The target was the transcriptional regulator MraZ from Deinococci.

Target sequence: MPFGEYQYSLDDKGRVVIPQPFRSFIEDGVVITRGLEGCLYMYPLLAWSNIERQLQNVPLIDREAQELVRFLYSGAHKTQMDNASRVTIPPPLRKFAGLEDTNEAVVVGAPTRLELWSEQRWWAAITKFVENPTTPEALRGLIG

Starting minibinder sequence: MTADEIYAEMQAPFYASLRQVVKEFPKGSEEREKALEKLHPEYKRINKIRRELLELEEAAAAQ

In silico complex, binder last:
């Protein structure tokens, strides 16, 4: 599982270097889509395929789940690293993630994906968590 | 020392400073916001140093 955070800059063509520890995780390709917190989610193709299979089982009457599926699919972009281990972020996704006004970004590891954040949004996220540290119900007993 | 070991040593005092800011200043106060803003450049510097160290390690492994 990928973990940690790594600060990089996007270049003038919207490319971000993937940190070396994360390259094997997405070496066969990557799906980039909108994240729930104003970041981008980056899934290896195998993880995306597993998500697709699970999403096919979402009941049509579950409106919240159907809205999430629509949100993820309509923003999804399939691509791969180039020969310099960079991934190109398409303009609509750069705009969504706040990466048009700044090129400073953070690549973050998560259990089944990578996340791409503007540096400013990532700083806000970690300072917000430090201000309101709580253990979500789903994780109680596991983390404390 | 590896890049990750150096990073961990730089992070420890940085996160100690974050905890102190939360302890000293009320949630949502202007004083806390200003103190957090002063830590932001240090956070960026620590991560820039780590990136540079990882690049050096990658270059050394390629020889």
């Amino acid at each position: 599982m990928p973990f940690g955070e790594y600060q990089y800059s996007l270049d003038d063509k919207g490319r971000v270097v993937i940190p070396q520890p994360f390259r094997s995780f997405i070496e066969d390709g990557v799906v980039i889509t909108r994240g729930l917190e104003g970041c981008l989610y980056m899934y290896p193709l195998l993880a995306w395929s597993n998500i697709e299979r699970q999403l096919q089982n979402v009941p049509l009457i579950d409106r919240e789940a159907q809205e999430l599926v629509r949100f993820l699919y309509s923003g999804a972009h399939k691509t791969q690293m180039d020969n310099a281990s960079r991934v190109t972020i398409p303009p609509p996704l750069r705009k969504f993630a706040g990466l048009e006004d700044t090129n400073e970004a953070v690549v973050v590891g998560a259990p089944t994906r990578l996340e791409l954040w503007s540096e400013q949004r990532w700083w806000a996220a970690i300072t917000k968590f430090v201000e309101n540290p709580t253990t979500p119900e789903a994780l109680r007993g596991l983390i404390g | 020392m590896t890049a990750d070991e150096i990073y961990a040593e730089m992070q420890a005092p940085f996160y100690a400073s974050l905890r102190q800011v939360v302890k000293e200043f009320p949630k949502g106060s202007e004083e806390r916001e200003k103190a957090l803003e002063k830590l932001h450049p240090e956070y960026k510097r620590i991560n820039k140093i780590r990136r540079e160290l990882l690049e050096l390690e990658e270059a050394a492994a390629a020889q």

All structures and binding outcomes described here were predicted from models of the interface, and none was measured.

The first mutant, F14→L + R50→H, came out ahead of the starting design in the prediction. On the binder's first helix, leucine gave up the phenylalanine's contact with target W123. On the second, histidine stayed against target Y6 but lacked the arginine's hydrogen bonds to that residue and to the E5 backbone. Meanwhile, binder D4 gained a hydrogen bond to target Y6, and binder Q11 replaced Y7 as a hydrogen-bond partner of target E5. The shorter histidine may have allowed this rearrangement, although neither swap was tested alone. Both were carried forward.

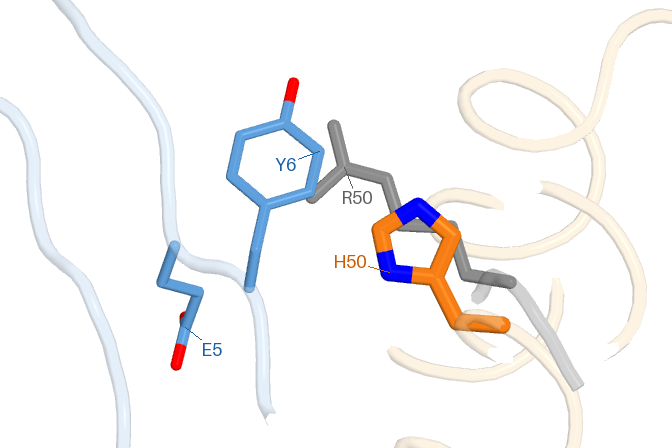
R50→H beside target E5 and Y6, with the old side chain in gray, the new one in orange and target residues in blue. Only one of the repeated predictions is pictured each time, with dashes for its possible hydrogen bonds; the text goes by what most predictions agree on, which may be fewer bonds.

With S17→N + R32→Q + Y43→L, computed binding went down sharply, and the running best was retained. The mutant could not be placed reliably on the target, so only the former contacts offered clues. Binder S17 had no stable partner, but R32 had formed a salt bridge with target E131, and Y43 had hydrogen-bonded to target E5 and W122 while lying against W122, W123 and I126. Losing the arginine's charge or the tyrosine's ring and hydroxyl could each have been costly.

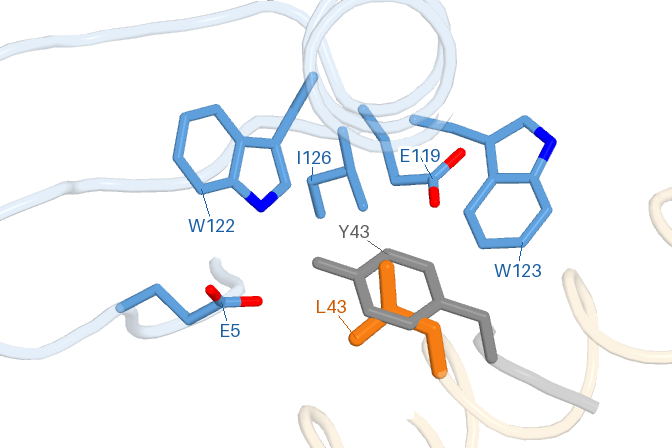
The site of Y43→L, with target E5, E119, W122, W123 and I126.

The single swap Y15→M raised computed binding and joined the running best. Both side chains reached from the first helix to target I126. Elsewhere, binder Y7 recovered its hydrogen bond to target E5, and binder L18 took over from L36 in touching target T127. A flexible methionine perhaps let the helix settle more comfortably than a rigid aromatic ring had.

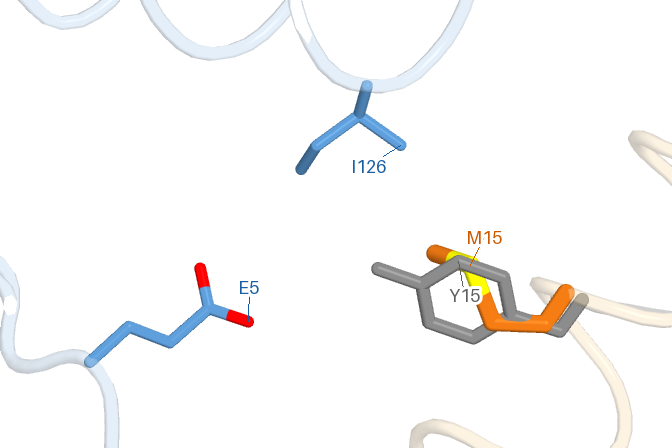
Y15→M near target E5 and I126.

K27→A + R51→N came out behind in the prediction and was dropped. In the binder's loop, K27 had only grazed target E131, and alanine made no lasting contact. On the second helix, asparagine still met target Y8, as arginine had. The contacts changed too little to explain the decline clearly, although a shorter side chain could have covered the tyrosine less well.

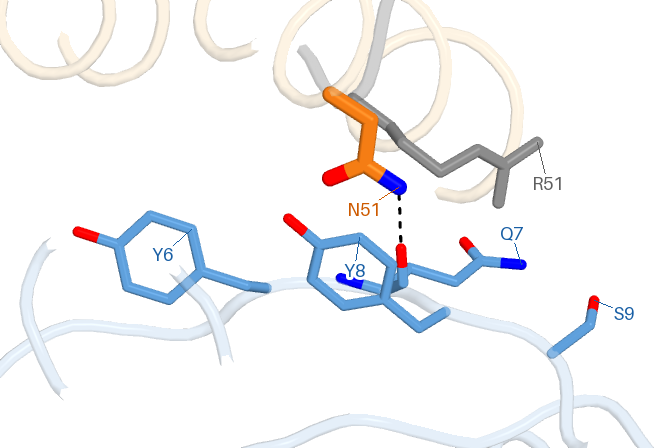
R51→N alongside the target strand from Y6 to S9.

Computed binding fell a long way for D4→A + R51→K, and neither swap was kept. Alanine removed both the hydrogen bond and the packing between binder D4, near the start of the first helix, and target Y6. Lysine preserved the positive charge at binder position 51 and its contact with target Y8. The lost aspartate therefore seemed the likelier cause, though the paired swaps could not be separated.

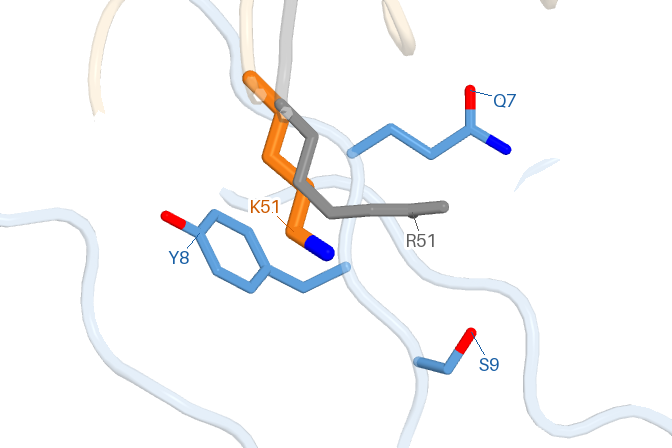
R51→K next to target Q7, Y8 and S9.

The mutant A12→E + H50→R finished behind the running best in the prediction and was set aside. Binder position 12 had no persistent target contact in either form. The restored arginine regained its hydrogen bond to the backbone of target E5, but binder D4 left target Y6 and binder Y7 stopped packing against E5. New hydrogen bonds to target W123 and N132 evidently did not compensate. Together with the first mutant, this suggested that arginine at position 50 competed with the first helix for the target strand.

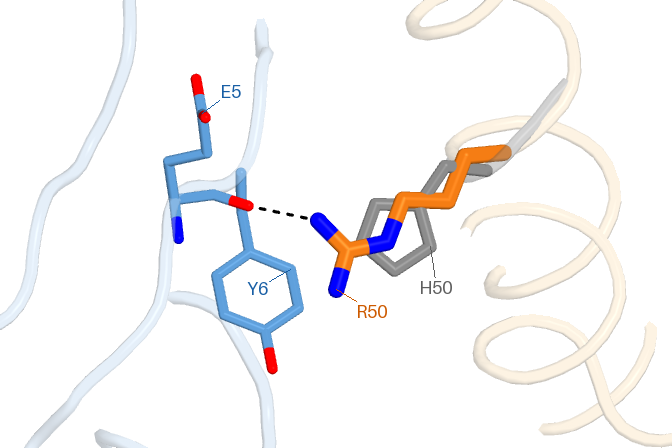
H50→R with target E5 and Y6.

For L18→H + E58→D, computed binding went down, leaving the running best unchanged. Binder L18 had rested against target T127 and V130; histidine also reached W123 and I126 and hydrogen-bonded to T127, while binder M15 lost touch with target I126. Near the end of the second helix, aspartate maintained the salt bridge to target R23. The cost of burying a polar ring among largely nonpolar residues may have outweighed the added contacts, or the shorter acid may have made a poorer bridge.

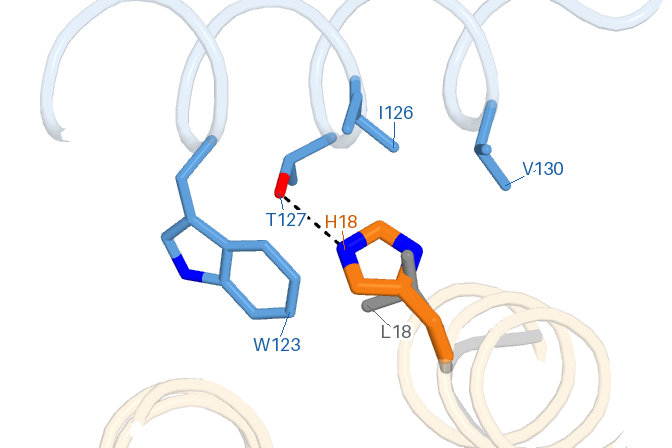
L18→H among target W123, I126, T127 and V130.

D4→W + Y43→R + R51→F came out far behind in the prediction and was discarded. No dependable arrangement of the complex emerged. The swaps had removed the aspartate that bonded to target Y6, the tyrosine seated against target W122 and W123, and the arginine beside target Y8. As in the earlier mutant containing Y43→L, replacing that tyrosine coincided with an uncertain binding mode, but again it was not the only change.

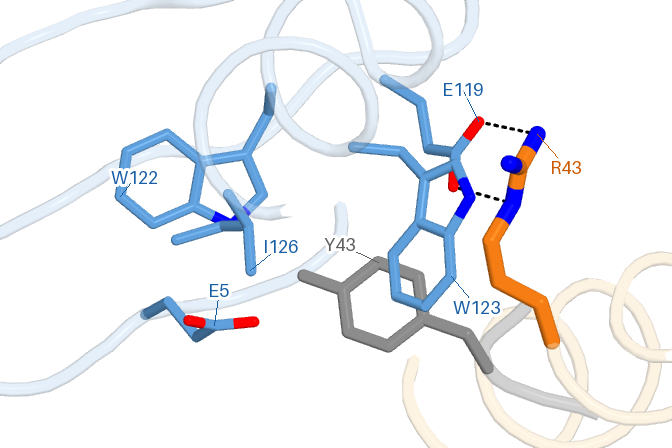
The site of Y43→R, with target E5, E119, W122, W123 and I126.

Computed binding went up with Q11→R + E24→K + K34→A, and all three swaps were carried forward. At binder position 11, on the first helix, a hydrogen bond to target E5 became a salt bridge. Positions 24 and 34 had no regular target partner before or after. Binder L14 and L36 came against target W123 and T127, respectively, while binder Y7 lost its hydrogen bond to E5. Pairing a positive side chain with the target's glutamate was the most plausible benefit, although it was not isolated.

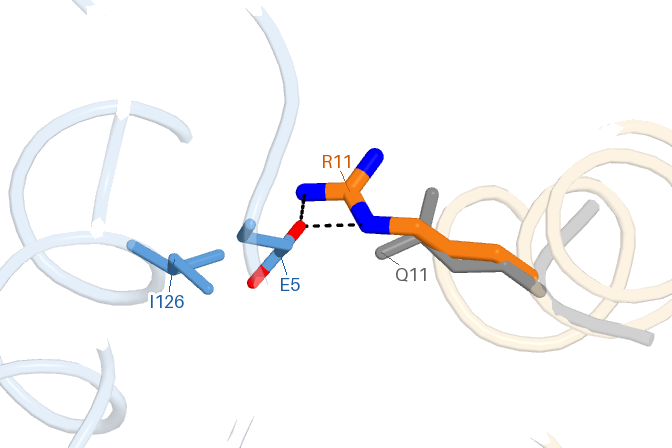
Q11→R near target E5 and I126.

L14→I + P41→E moved ahead in the prediction and became the running best. The contacts did not readily explain why. Isoleucine lost the leucine's contact with target W123, binder position 41 stayed out of contact, and binder Y43 drew away from target I126, although binder R11 added packing against target E5. Because proline lacks the backbone hydrogen-bond donor that a helix uses, replacing it might have steadied the second helix.

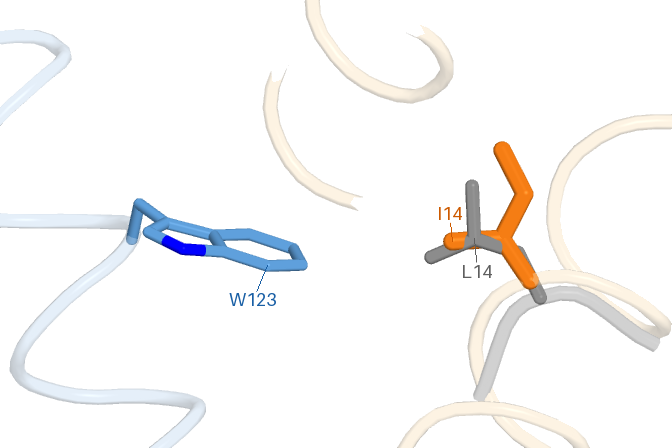
L14→I beside target W123.

A large drop in computed binding followed R19→I + H50→I, so the pair was not adopted. On the first helix, I19 only brushed target V130, against which the arginine had rested. I50 still met target Y6, but binder D4 lost its hydrogen bond and packing there, and binder Y7 shifted its packing from target E5 to Y6. D4 had also disengaged with arginine at position 50, suggesting that histidine best accommodated it among the residues tried.

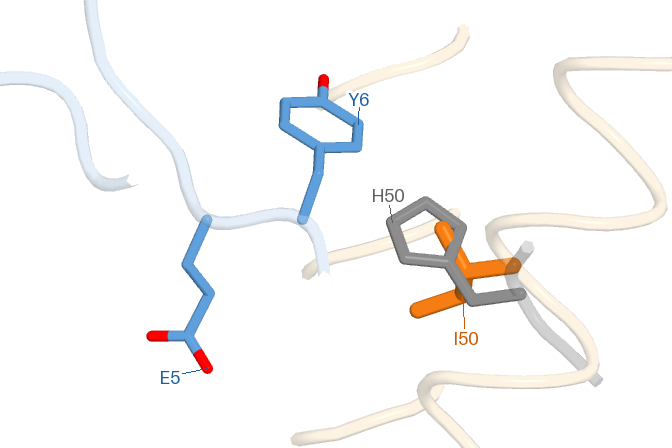
H50→I next to target E5 and Y6.

V22→I + K44→N left computed binding about level, and the running best stood. Isoleucine on the first helix touched target V130 and E131 just as valine had, and asparagine on the second retained the lysine's contact with target E119. Binder L36 lost its contact with target T127. Unless opposing effects cancelled, position 22 appeared to accept a little more bulk, and position 44 did not seem to require a positive charge.

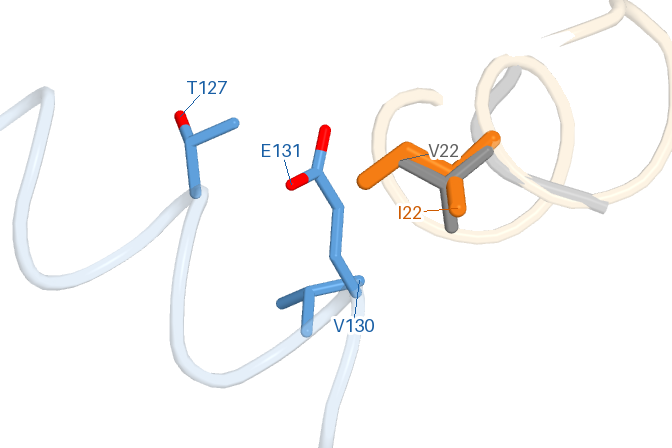
V22→I with target T127, V130 and E131.

The prediction put Y7→N + R51→L behind, and the mutant was abandoned. In the running best, binder Y7 lay against target E5 and was once more hydrogen-bonded to it; the much shorter asparagine did neither. Leucine at binder position 51 remained in contact with target Y8. Loss of the tyrosine's reach offered the simplest explanation, although removing the arginine could also have contributed.

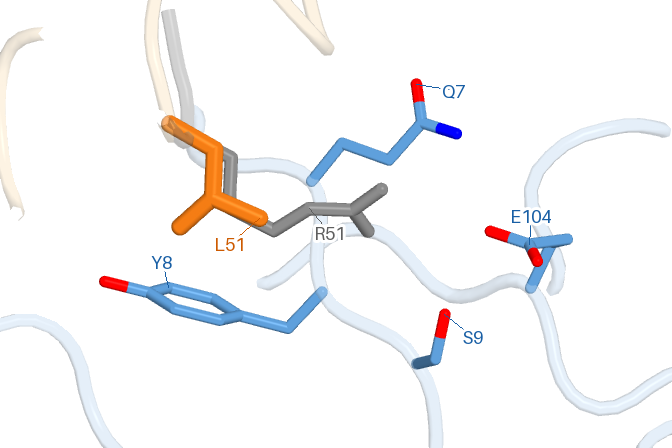
R51→L near target Q7, Y8, S9 and E104.

On its own, L36→T made essentially no difference to computed binding and was not retained. Leucine on the second helix had leaned against target T127, whereas threonine only skimmed W123, and binder M15 regained contact with target I126. The contact between binder L36 and target T127 had come and gone in earlier mutants, consistent with a minor role.

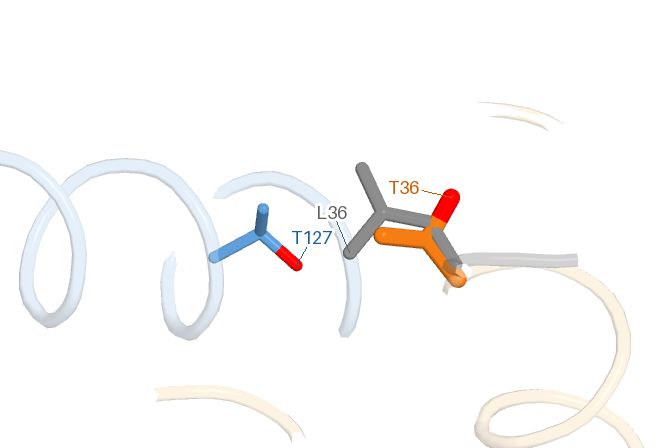
L36→T beside target T127.

Computed binding declined with K27→Y + E58→Q, and both swaps were rejected. By this stage, K27 in the binder's loop formed a salt bridge with target E131, while binder E58 paired with target R23. The neutral replacements made only glancing contact, tyrosine with target E131 and glutamine with Q20 and R23. Charge pairing at the edges of the interface thus seemed useful, though the share of each bridge remained unknown.

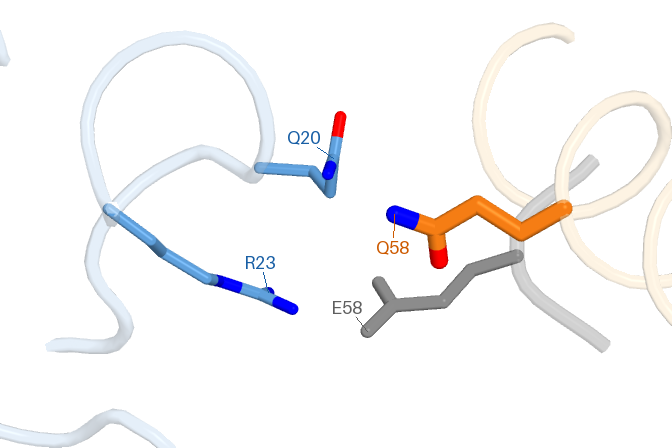
E58→Q with target Q20 and R23.

R32→F + L39→Y + K44→E fell far behind in the prediction and went no further. Its position on the target was too uncertain for new contacts to be assigned. All three sites lay on the second helix, where R32 had bridged to target E131, L39 had touched W123, and K44 had lain against E119. A lost salt bridge, crowding at the tryptophan and repulsion between glutamates were all possible causes.

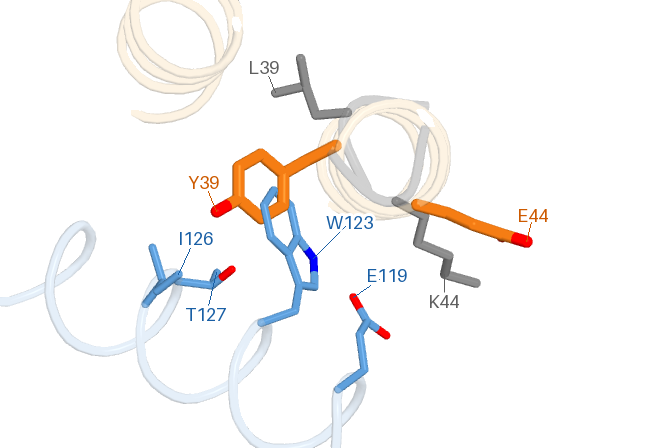
L39→Y + K44→E, with the mutant superimposed on the earlier design's pose, near target E119, W123, I126 and T127.

With R19→E, computed binding held roughly steady, and the running best was kept. Glutamate rested against target V130 as arginine had. This tolerance of charge reversal suggested that binder position 19 contributed through the nonpolar stem common to both side chains. The branched isoleucine tried earlier had made that contact poorly, although its effect was confounded with H50→I.

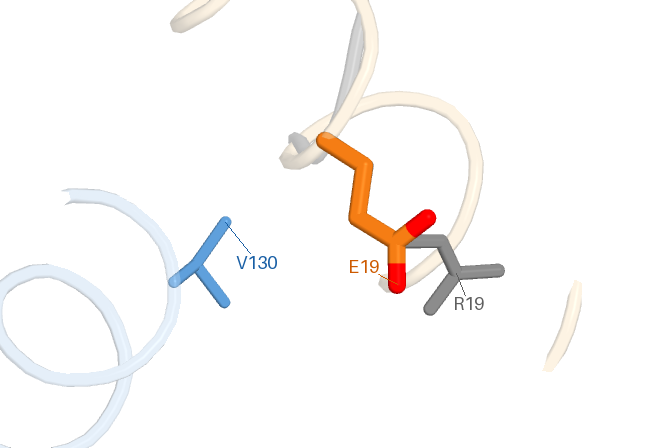
R19→E next to target V130.

Y43→H + R51→F + E58→A sent computed binding steeply down and was not carried forward. Histidine still touched target W123 but lost the tyrosine's hydrogen bonds to target E5 and W122, along with its packing against W122. Phenylalanine maintained contact with target Y8, while alanine abolished the salt bridge to target R23. The smaller ring at binder position 43 apparently could not link the target's strand and helix, though the other swaps may have added to the loss.

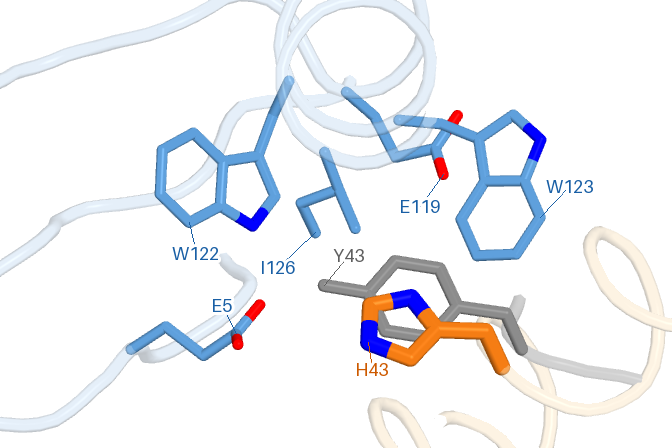
Y43→H among target E5, E119, W122, W123 and I126.

The best design overall was the one reached with L14→I + P41→E. It came out far ahead of the start in the prediction, had a confidently modelled interface, and differed from the starting sequence by Q11→R + F14→I + Y15→M + E24→K + K34→A + P41→E + R50→H.

Final sequence: MTADEIYAEMRAPIMASLRQVVKKFPKGSEEREAALEKLHEEYKRINKIHRELLELEEAAAAQ

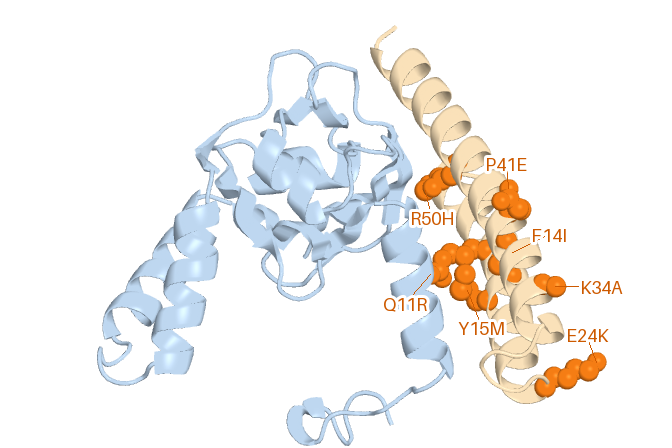
The whole final complex, with the target in pale blue, the binder in pale orange and side chains that differ from the start as orange spheres.

Taken together, the predictions favored a binder that met the target strand from E5 to Y8 with mostly polar and aromatic side chains. Target E5 was served by a positive residue at binder position 11 and by tyrosines at 7 and 43. Target Y6 was served by a hydrogen-bonding aspartate at 4, a histidine at 50 and a leucine at 54, while binder N47 and R51 covered target Q7 and Y8. Binder Y43 appeared central because it also reached target W122 and W123. Every mutant lacking it fell far behind, although each carried other swaps.

Along the target helix, the models favored nonpolar side chains at binder positions 18, 22 and 39 against the surface running from W123 to V130, with binder H40 hydrogen-bonding to target E119. At the margins they favored complementary charges: binder K27 and R32 for target E131, and binder E58 for target R23. Methionine was preferred to tyrosine at binder position 15, the only gain traced to a single swap, whereas glutamate at 19 and threonine at 36 were tolerated.

The predictions argued against replacing binder D4, Y7, Y43 or H50, neutralizing the salt bridges, or placing a polar ring at 18 or an acid at 44, with the caveat that this evidence came from combined swaps. Every mutant that replaced binder R51 also lost ground, even where contact with target Y8 survived. Keeping or adding a contact was therefore no guarantee of better computed binding, which seemed to depend also on whether the new side chain suited its partner and left neighboring interactions intact.